Our target was a pyridoxamine 5'-phosphate oxidase-related FMN-binding protein from Cyclobacterium, possibly just one domain of it: MSGDKLFNEKTIAELKELAESIQFAIMGTKLKSLPPHFIPMTTKEVDENGSIWFLSSEKSTHNQNIIEDNNLQLIYSNPEDMKFLTVYGQAIIYKGSVILERFYDSKVDGIWFNGIGDPDLTAIKVVPTEVHYWDKTKGELINLIKVGKESIAAIQPEPTFKENFNP

We started from this 68-residue minibinder: MLQKLNVKLEYLDGSVLKFTESPIQVSSLIVLDEDGTVRIYFKDADGKKIKREFKNVKDVDADVEIIN

Backbone model:
Amino acid sequence: MSGDKLFNEKTIAELKELAESIQFAIMGTKLKSLPPHFIPMTTKEVDENGSIWFLSSEKSTHNQNIIEDNNLQLIYSNPEDMKFLTVYGQAIIYKGSVILERFYDSKVDGIWFNGIGDPDLTAIKVVPTEVHYWDKTKGELINLIKVGKESIAAIQPEPTFKENFNP
Amino acid sequence: MLQKLNVKLEYLDGSVLKFTESPIQVSSLIVLDEDGTVRIYFKDADGKKIKREFKNVKDVDADVEIIN
Repeated sequence: MSGDKLFNEKTIAELKELAESIQFAIMGTKLKSLPPHFIPMTTKEVDENGSIWFLSSEKSTHNQNIIEDNNLQLIYSNPEDMKFLTVYGQAIIYKGSVILERFYDSKVDGIWFNGIGDPDLTAIKVVPTEVHYWDKTKGELINLIKVGKESIAAIQPEPTFKENFNP
Repeated sequence: MLQKLNVKLEYLDGSVLKFTESPIQVSSLIVLDEDGTVRIYFKDADGKKIKREFKNVKDVDADVEIIN
């Protein structure tokens, strides 16, 4: 169950394609601070509900920040293909091998963690609230607002916005 | 900004419990131990740290929503 927060399937597929193909995000936490805390993070998966998953150490600064304030910003950039993605959302941190088995790959993650039983190993689930992307083939920004079942009418993609790309 | 935490528990016997913690300040850490114990941690609307515990759980899923 998605907790009644739904994007349409087309929008989730576009989010998944961009996030998983770019793979590396800059994750901003402690957003009320000046400056916020930013760190590179590797995307493990965008799930069927549009949530974005990462593996992370319980002892990391960003995990500690999320415990105190779970609002965060993801930034993906692939300038070679002119593909960019920003995701504002809220995080939930998971511990325990059942969830971690889904994402843990000993070949990739074994550099950072002592196996799936590592006591510091966590997963971060980011539930998007607002998604913006730019894709050269589409030349557009899509603004997604996800607010429970009351926003089902807003789940359908808005028509292509005509706006200048002004970072 | 206040949030709702929506939780779905699937128990070992296949039964399902769905519930919402609302309002809360900060979403939670969720721990699912191999013995089937789930622990859910969050801060309530007053900033008080809250722990909920459930036994005989096979799987847990949770989402958060912003309260307008």

The site centred on the target strand running from Q90 to K95. Binder residues 28 to 32 paired with it, backbone to backbone. Nearby, binder V26 lay against target E68 and N70, while the binder strand carrying residues 61 to 66 reached target Q90, I92, Y94, K125 and V127. Nothing here was measured experimentally; the structures and binding effects are all computational predictions.

The first step made the edits L5I and L32Y, and this mutant was predicted to bind less avidly than the parent sequence, at that point the starting design. Y32 added a backbone hydrogen bond to target G96, and I5 made no lasting contact. However, binder S28 lost its backbone bond to target I93, so a gain at one end of the pairing may have cost the other.

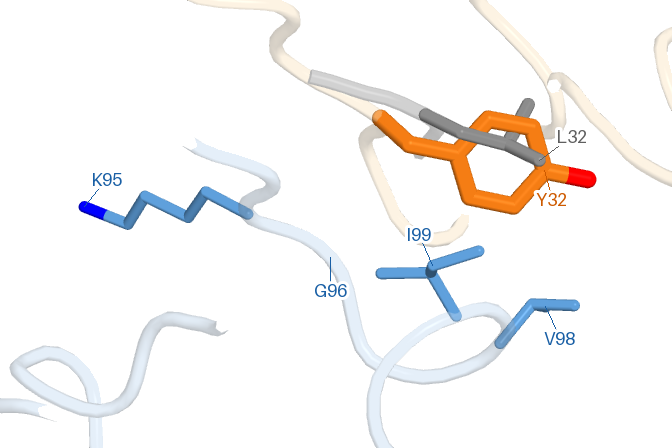
L32Y beside target K95, G96 and V98, with the old side chain in gray, the new one in orange and target residues in blue. The close-ups each come from a single predicted structure, whose polar contacts are dashed; the text counts only contacts that most of the models share.

Introducing L29M, A62V and D63A sharply lowered the predicted affinity. The binder shifted, and M29 lost leucine's contact with target I93. V62 touched target I92 but gave up alanine's backbone hydrogen bonds to Y94 and K125, while A63 made no consistent contact.

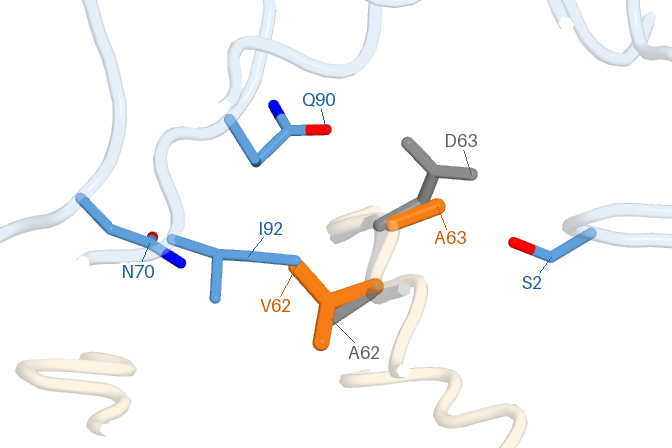
A62V and D63A near target Q90 and I92, with the old binder laid onto the new pose.

With Q3Y, E34Q and D63N in place, the binder was expected to underperform the parent sequence. Y3 traded a hydrogen bond to target N70 for one to N71 and leaned on Q90. Q34 kept the bond to target S97, and N63 gained one to K125. These contacts offered no clear explanation.

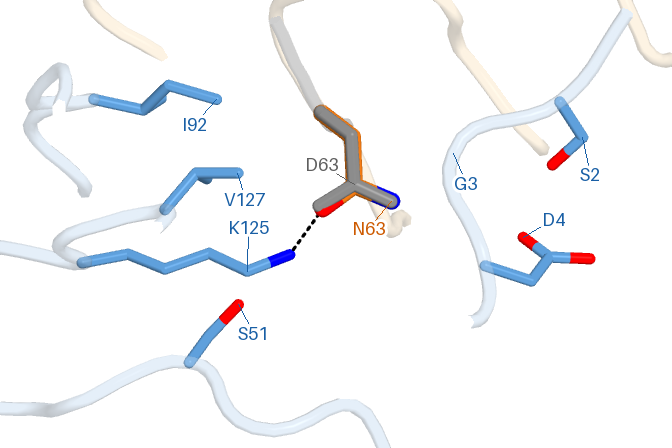
D63N among target I92, K125 and V127.

The next step paired K18M with L29W, and the computed verdict was destabilizing for binding. Position 18 stayed off the interface. The tryptophan reached target K95 as well as I93, but binder S28 lost its backbone bond to I93, perhaps because the large ring crowded the paired strands.

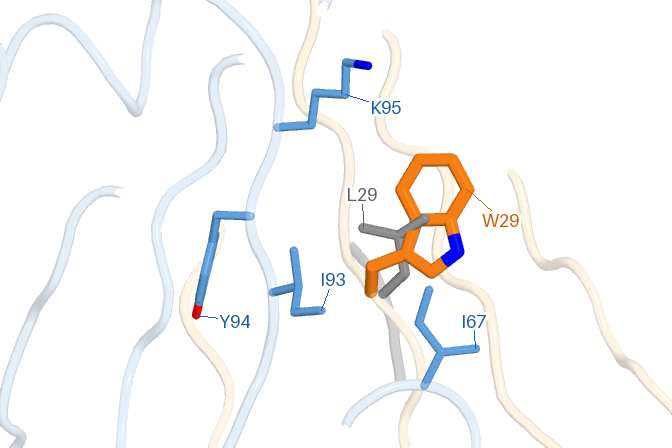
L29W beside target I67, I93 and K95.

The L32V and I66L variant was about level with the parent sequence in predicted binding, and was not kept. The shorter V32 lost target V98 but held its backbone bond to K95, while L66 added target T129 to its contact with Q90. The trade appeared roughly even.

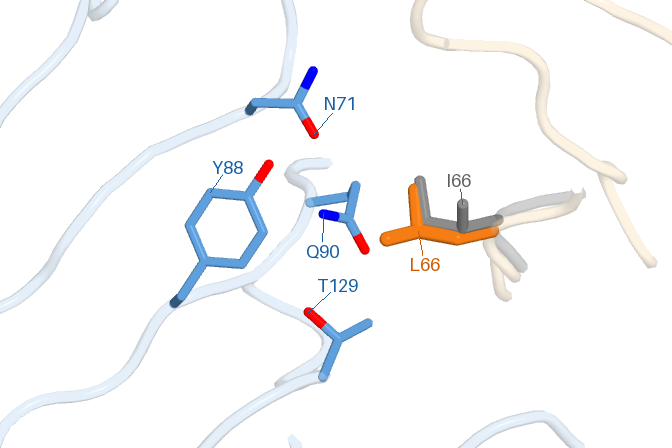
I66L beside target Q90 and T129.

As for V31L and D61N, the binder ended up binding worse in the model. L31 rested on target K95 as valine had. N61 could hydrogen-bond to target Y94 and K125, but lacked the charge for aspartate's salt bridge to that lysine. Binder S28 and E34 also lost hydrogen bonds, so the loss may have had several sources.

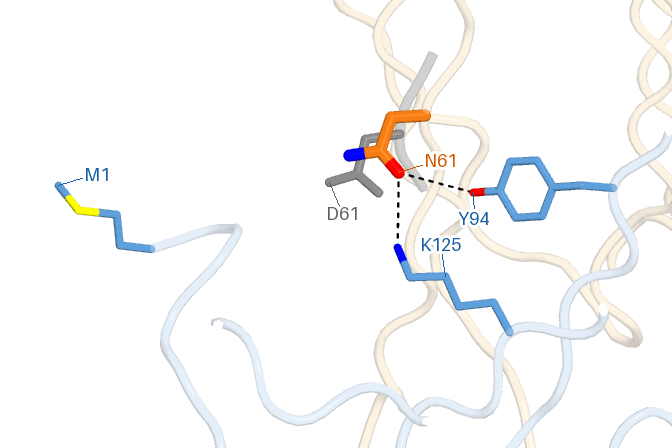
D61N beside target Y94 and K125.

The L29M, I30F and D63K mutant was expected to bind far less avidly than the parent sequence. It had no reliable placement on the target, so there were no new contacts to inspect. Binder I30 had sat against target I92 and Y94 in the middle of the pairing, where a ring might not fit, and K63 might have been repelled by target K125.

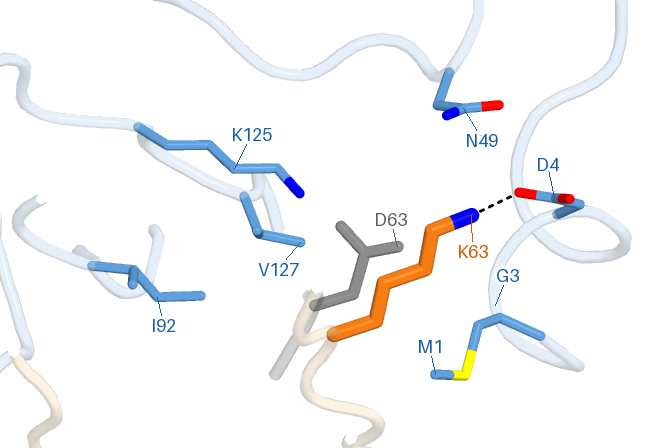
D63K with target I92, K125 and V127.

Introducing K18R and V64Q lowered the predicted affinity. R18 remained clear of the target. Valine had touched both target I92 and V127, whereas glutamine kept only I92. A polar amide was plausibly a poorer partner for those hydrophobic side chains.

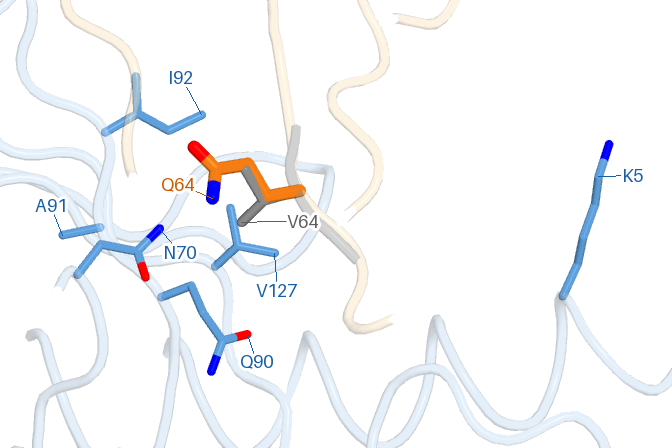
V64Q near target Q90, I92 and V127.

With V26Y, L32Q and D61T in place, the binder was predicted to outperform the parent sequence, and all three edits were carried forward. Y26 lay across target I67, E68 and N70 and hydrogen-bonded to the backbone of I67 and E68, something valine's side chain cannot do. Binder S28 also gained bonds to the backbone of target I66 and I67. Meanwhile, Q32 let go of target V98, T61 gave up the K125 salt bridge, and binder K43 lost its bridge to target E68. The new bonds probably outweighed those losses.

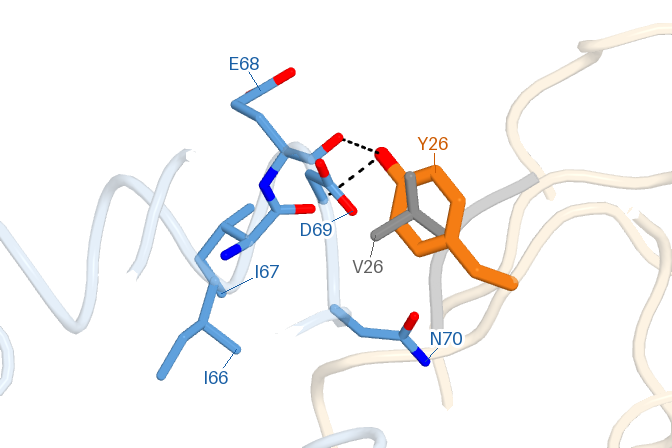
V26Y against target I66, I67, E68 and N70.

The following step combined Q25N with Y26V, and the prediction was weaker binding. Position 25 had no stable contact either way. Restoring valine removed the bonds from binder residues 26 and 28 to the backbone of target I66 to E68, and the return of binder K43's salt bridge apparently did not compensate. That pointed to tyrosine as a main source of the earlier gain.

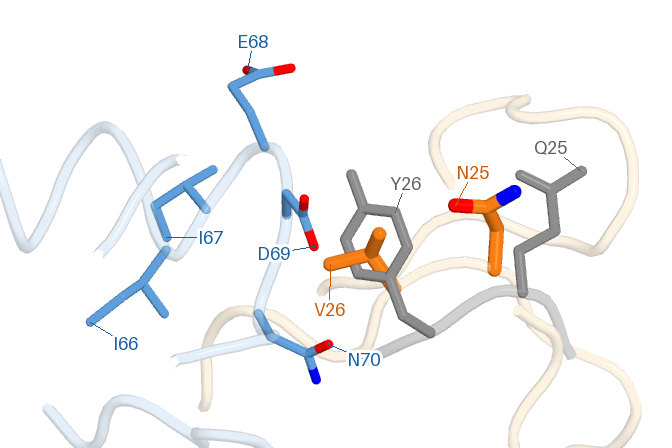
Y26V and Q25N, with target I66 through N70.

The K18Y, K58P and I66V variant was computed to be a much weaker binder than the parent sequence. V66 touched target T129 instead of Q90, Y18 stayed away from the target, and P58 only grazed V98. Such small changes hardly explained the drop, though proline may have disturbed the binder strand it sat in.

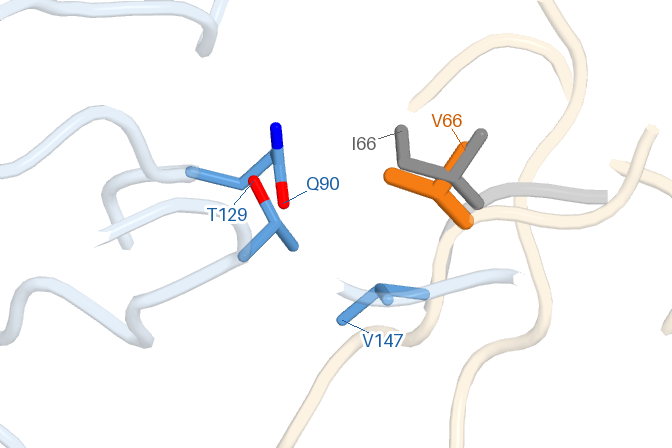
I66V near target Q90 and T129.

As for Q3M, S27D and I30F, predicted binding ended up far worse. No dependable pose emerged. Methionine could not replace binder Q3's hydrogen bond to target N70, and D27 put negative charge near target E68 and D69. Still, phenylalanine at position 30 had now appeared twice with this result, which made it a natural suspect.

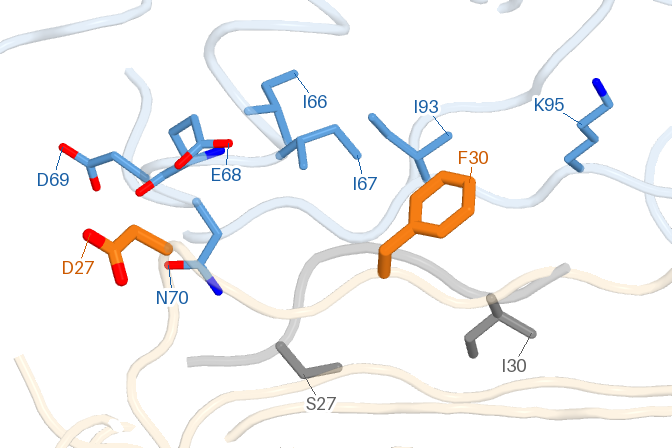
I30F and S27D near target E68, N70 and I93, with the variant laid onto the earlier design's pose.

The Q25N and L29Y mutant was expected to bind less avidly than the parent sequence. N25 again stayed off the target. Y29 kept leucine's contacts with target I67 and I93 and added a hydrogen bond to E58. But binder residues 26 to 28 lost bonds to target I66, I67 and N70, suggesting that accommodating the hydroxyl displaced this stretch.

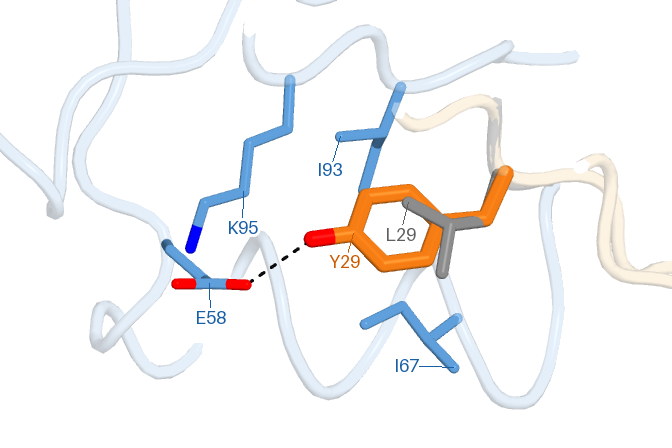
L29Y among target E58, I67 and I93.

Introducing L5F, D63A and E65D greatly lowered the predicted affinity. F5 and A63 only brushed target I92. The shorter D65 lost glutamate's contact with target L6 and sat near target D4, a like charge. Binder S28 also lost its bonds to target I66 and I67, so repulsion was only one possible cause.

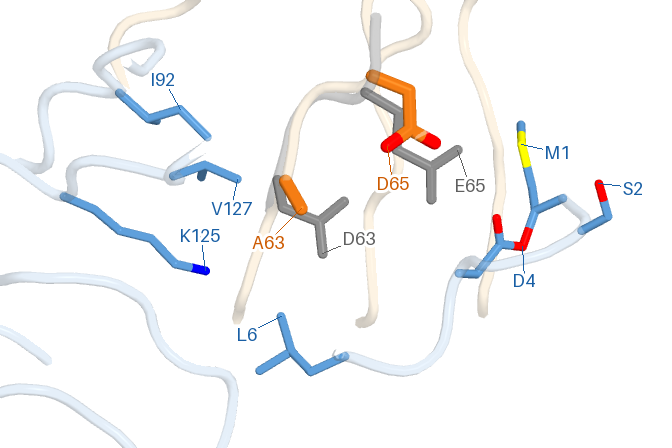
D63A and E65D near target D4, L6, I92 and K125.

With K18E, Y26V and Q32L in place, the binder fell far short of the parent sequence in the prediction. L32 regained target V98, and E18 made no lasting contact. V26 touched only target N70, without tyrosine's bonds to the target backbone. This supported the case for Y26, though the other edits may have deepened the loss.

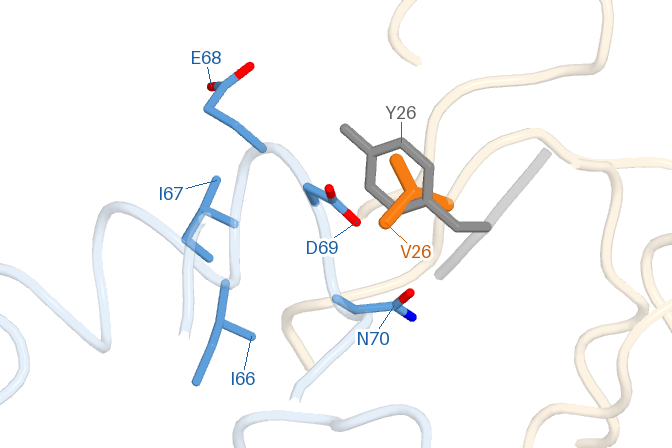
Y26V beside target I67, E68 and N70.

Next came S28P with V64I, and the computed verdict was roughly neutral, so the parent sequence stayed. Proline lost serine's bonds to target I66 and I67 but kept the backbone pairing with I93. I64 added target I92 to its contact with Q90, and the extra hydrophobic packing may have balanced the missing bonds.

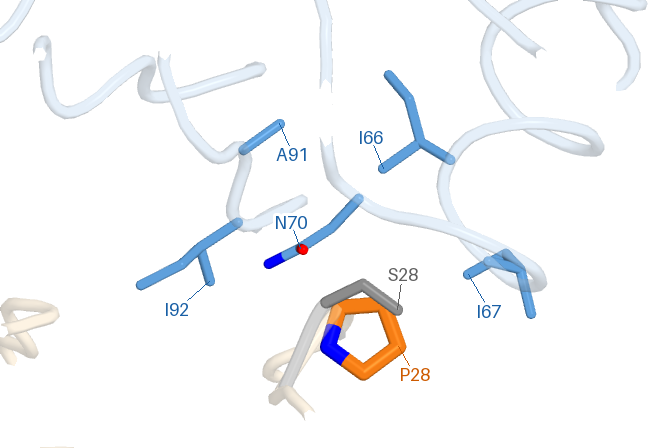
S28P beside target I66, I67 and N70.

The N6R, I30G and D63I variant was predicted to be a far weaker binder than the parent sequence. Its position on the target could not be established. Binder N6 had made no regular contact, and D63 only slight ones. Glycine removed the side chain that had met target I92 and Y94, and its flexibility may have loosened the pairing strand.

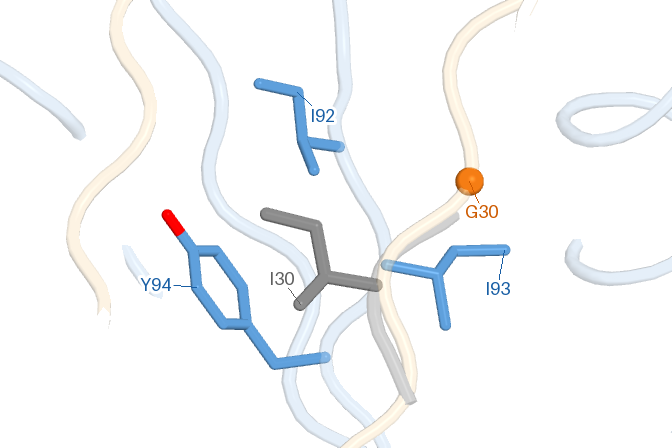
I30G beside target I92, I93 and Y94, with the variant laid onto the earlier design's pose.

As for L29F and T61D, the binder ended up with better predicted binding, and both edits were kept. F29 spread across target I67, I93 and K95, without tryptophan's bulk or tyrosine's hydroxyl. The restored D61 formed a salt bridge with target K125 and a hydrogen bond with Y94, which threonine had only skimmed. Either edit, or both, could have supplied the gain.

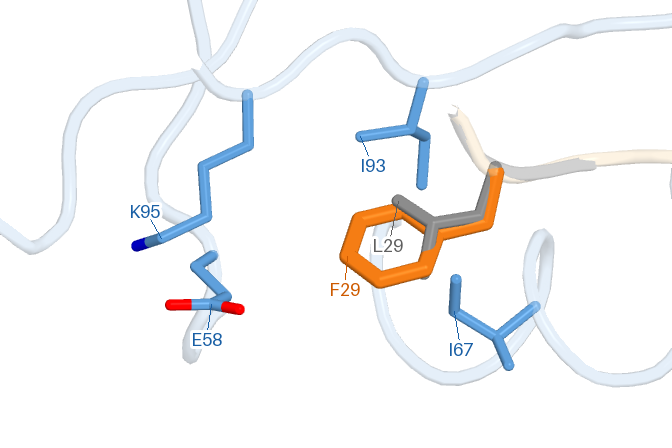
L29F among target I67, I93 and K95, with the old binder laid onto the new pose.

The K55I, K58M and A62M mutant was expected to bind far less avidly than the parent sequence. Positions 55 and 58 had little or no target contact before or after. M62 kept its backbone bonds to target Y94 and K125 and added contact with I92, but binder Y26 lost its bond to target I67. The larger side chain may have nudged the binder aside, though the contacts did not account for so large a fall.

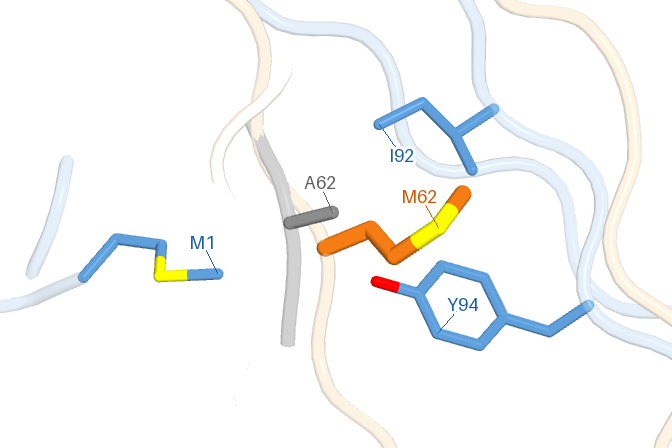
A62M near target M1, I92 and Y94.

The best design overall carried V26Y, L29F and L32Q, with position 61 back at its original aspartate. It had a confidently modelled interface and was predicted to bind far better than the starting design. Its sequence was: MLQKLNVKLEYLDGSVLKFTESPIQYSSFIVQDEDGTVRIYFKDADGKKIKREFKNVKDVDADVEIIN

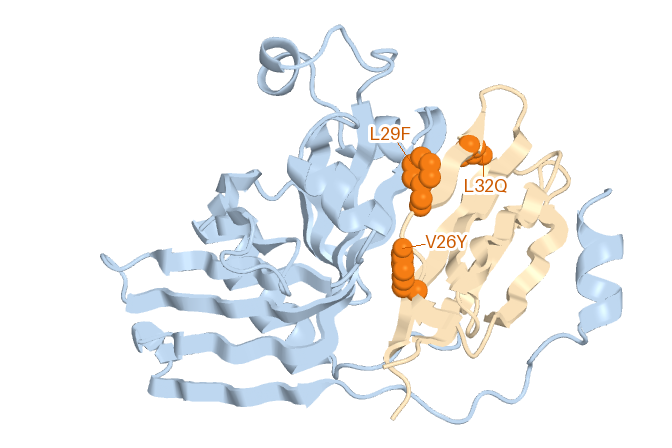
The final complex, with the target in pale blue, the binder in pale orange and side chains that differ from the start as orange spheres.

So what did this target want from a binder? The predictions favored a strand paired with target I93 and K95, with isoleucine at binder position 30 against target I92 and Y94. They favored tyrosine at 26 to hydrogen-bond with the backbone of target I67 and E68, phenylalanine at 29 to cover target I67, I93 and K95, and aspartate at 61 to meet target K125. Binder position 32 seemed to contribute mainly through its backbone, with glutamine acceptable there. On the other contacting binder strand, the better designs kept a small alanine at 62, aspartate at 63, and branched hydrophobic residues at 64 and 66.

Since edits always came in groups, the warnings were inferences too. The predictions disfavored phenylalanine or glycine at binder position 30, tryptophan, tyrosine or methionine at 29, and larger residues at 62. Every variant that replaced binder D63 or K18 also fared worse, although their contacts did little to explain why. Above all, the predictions favored new contacts that left the strand pairing and the bonds around binder Y26 intact.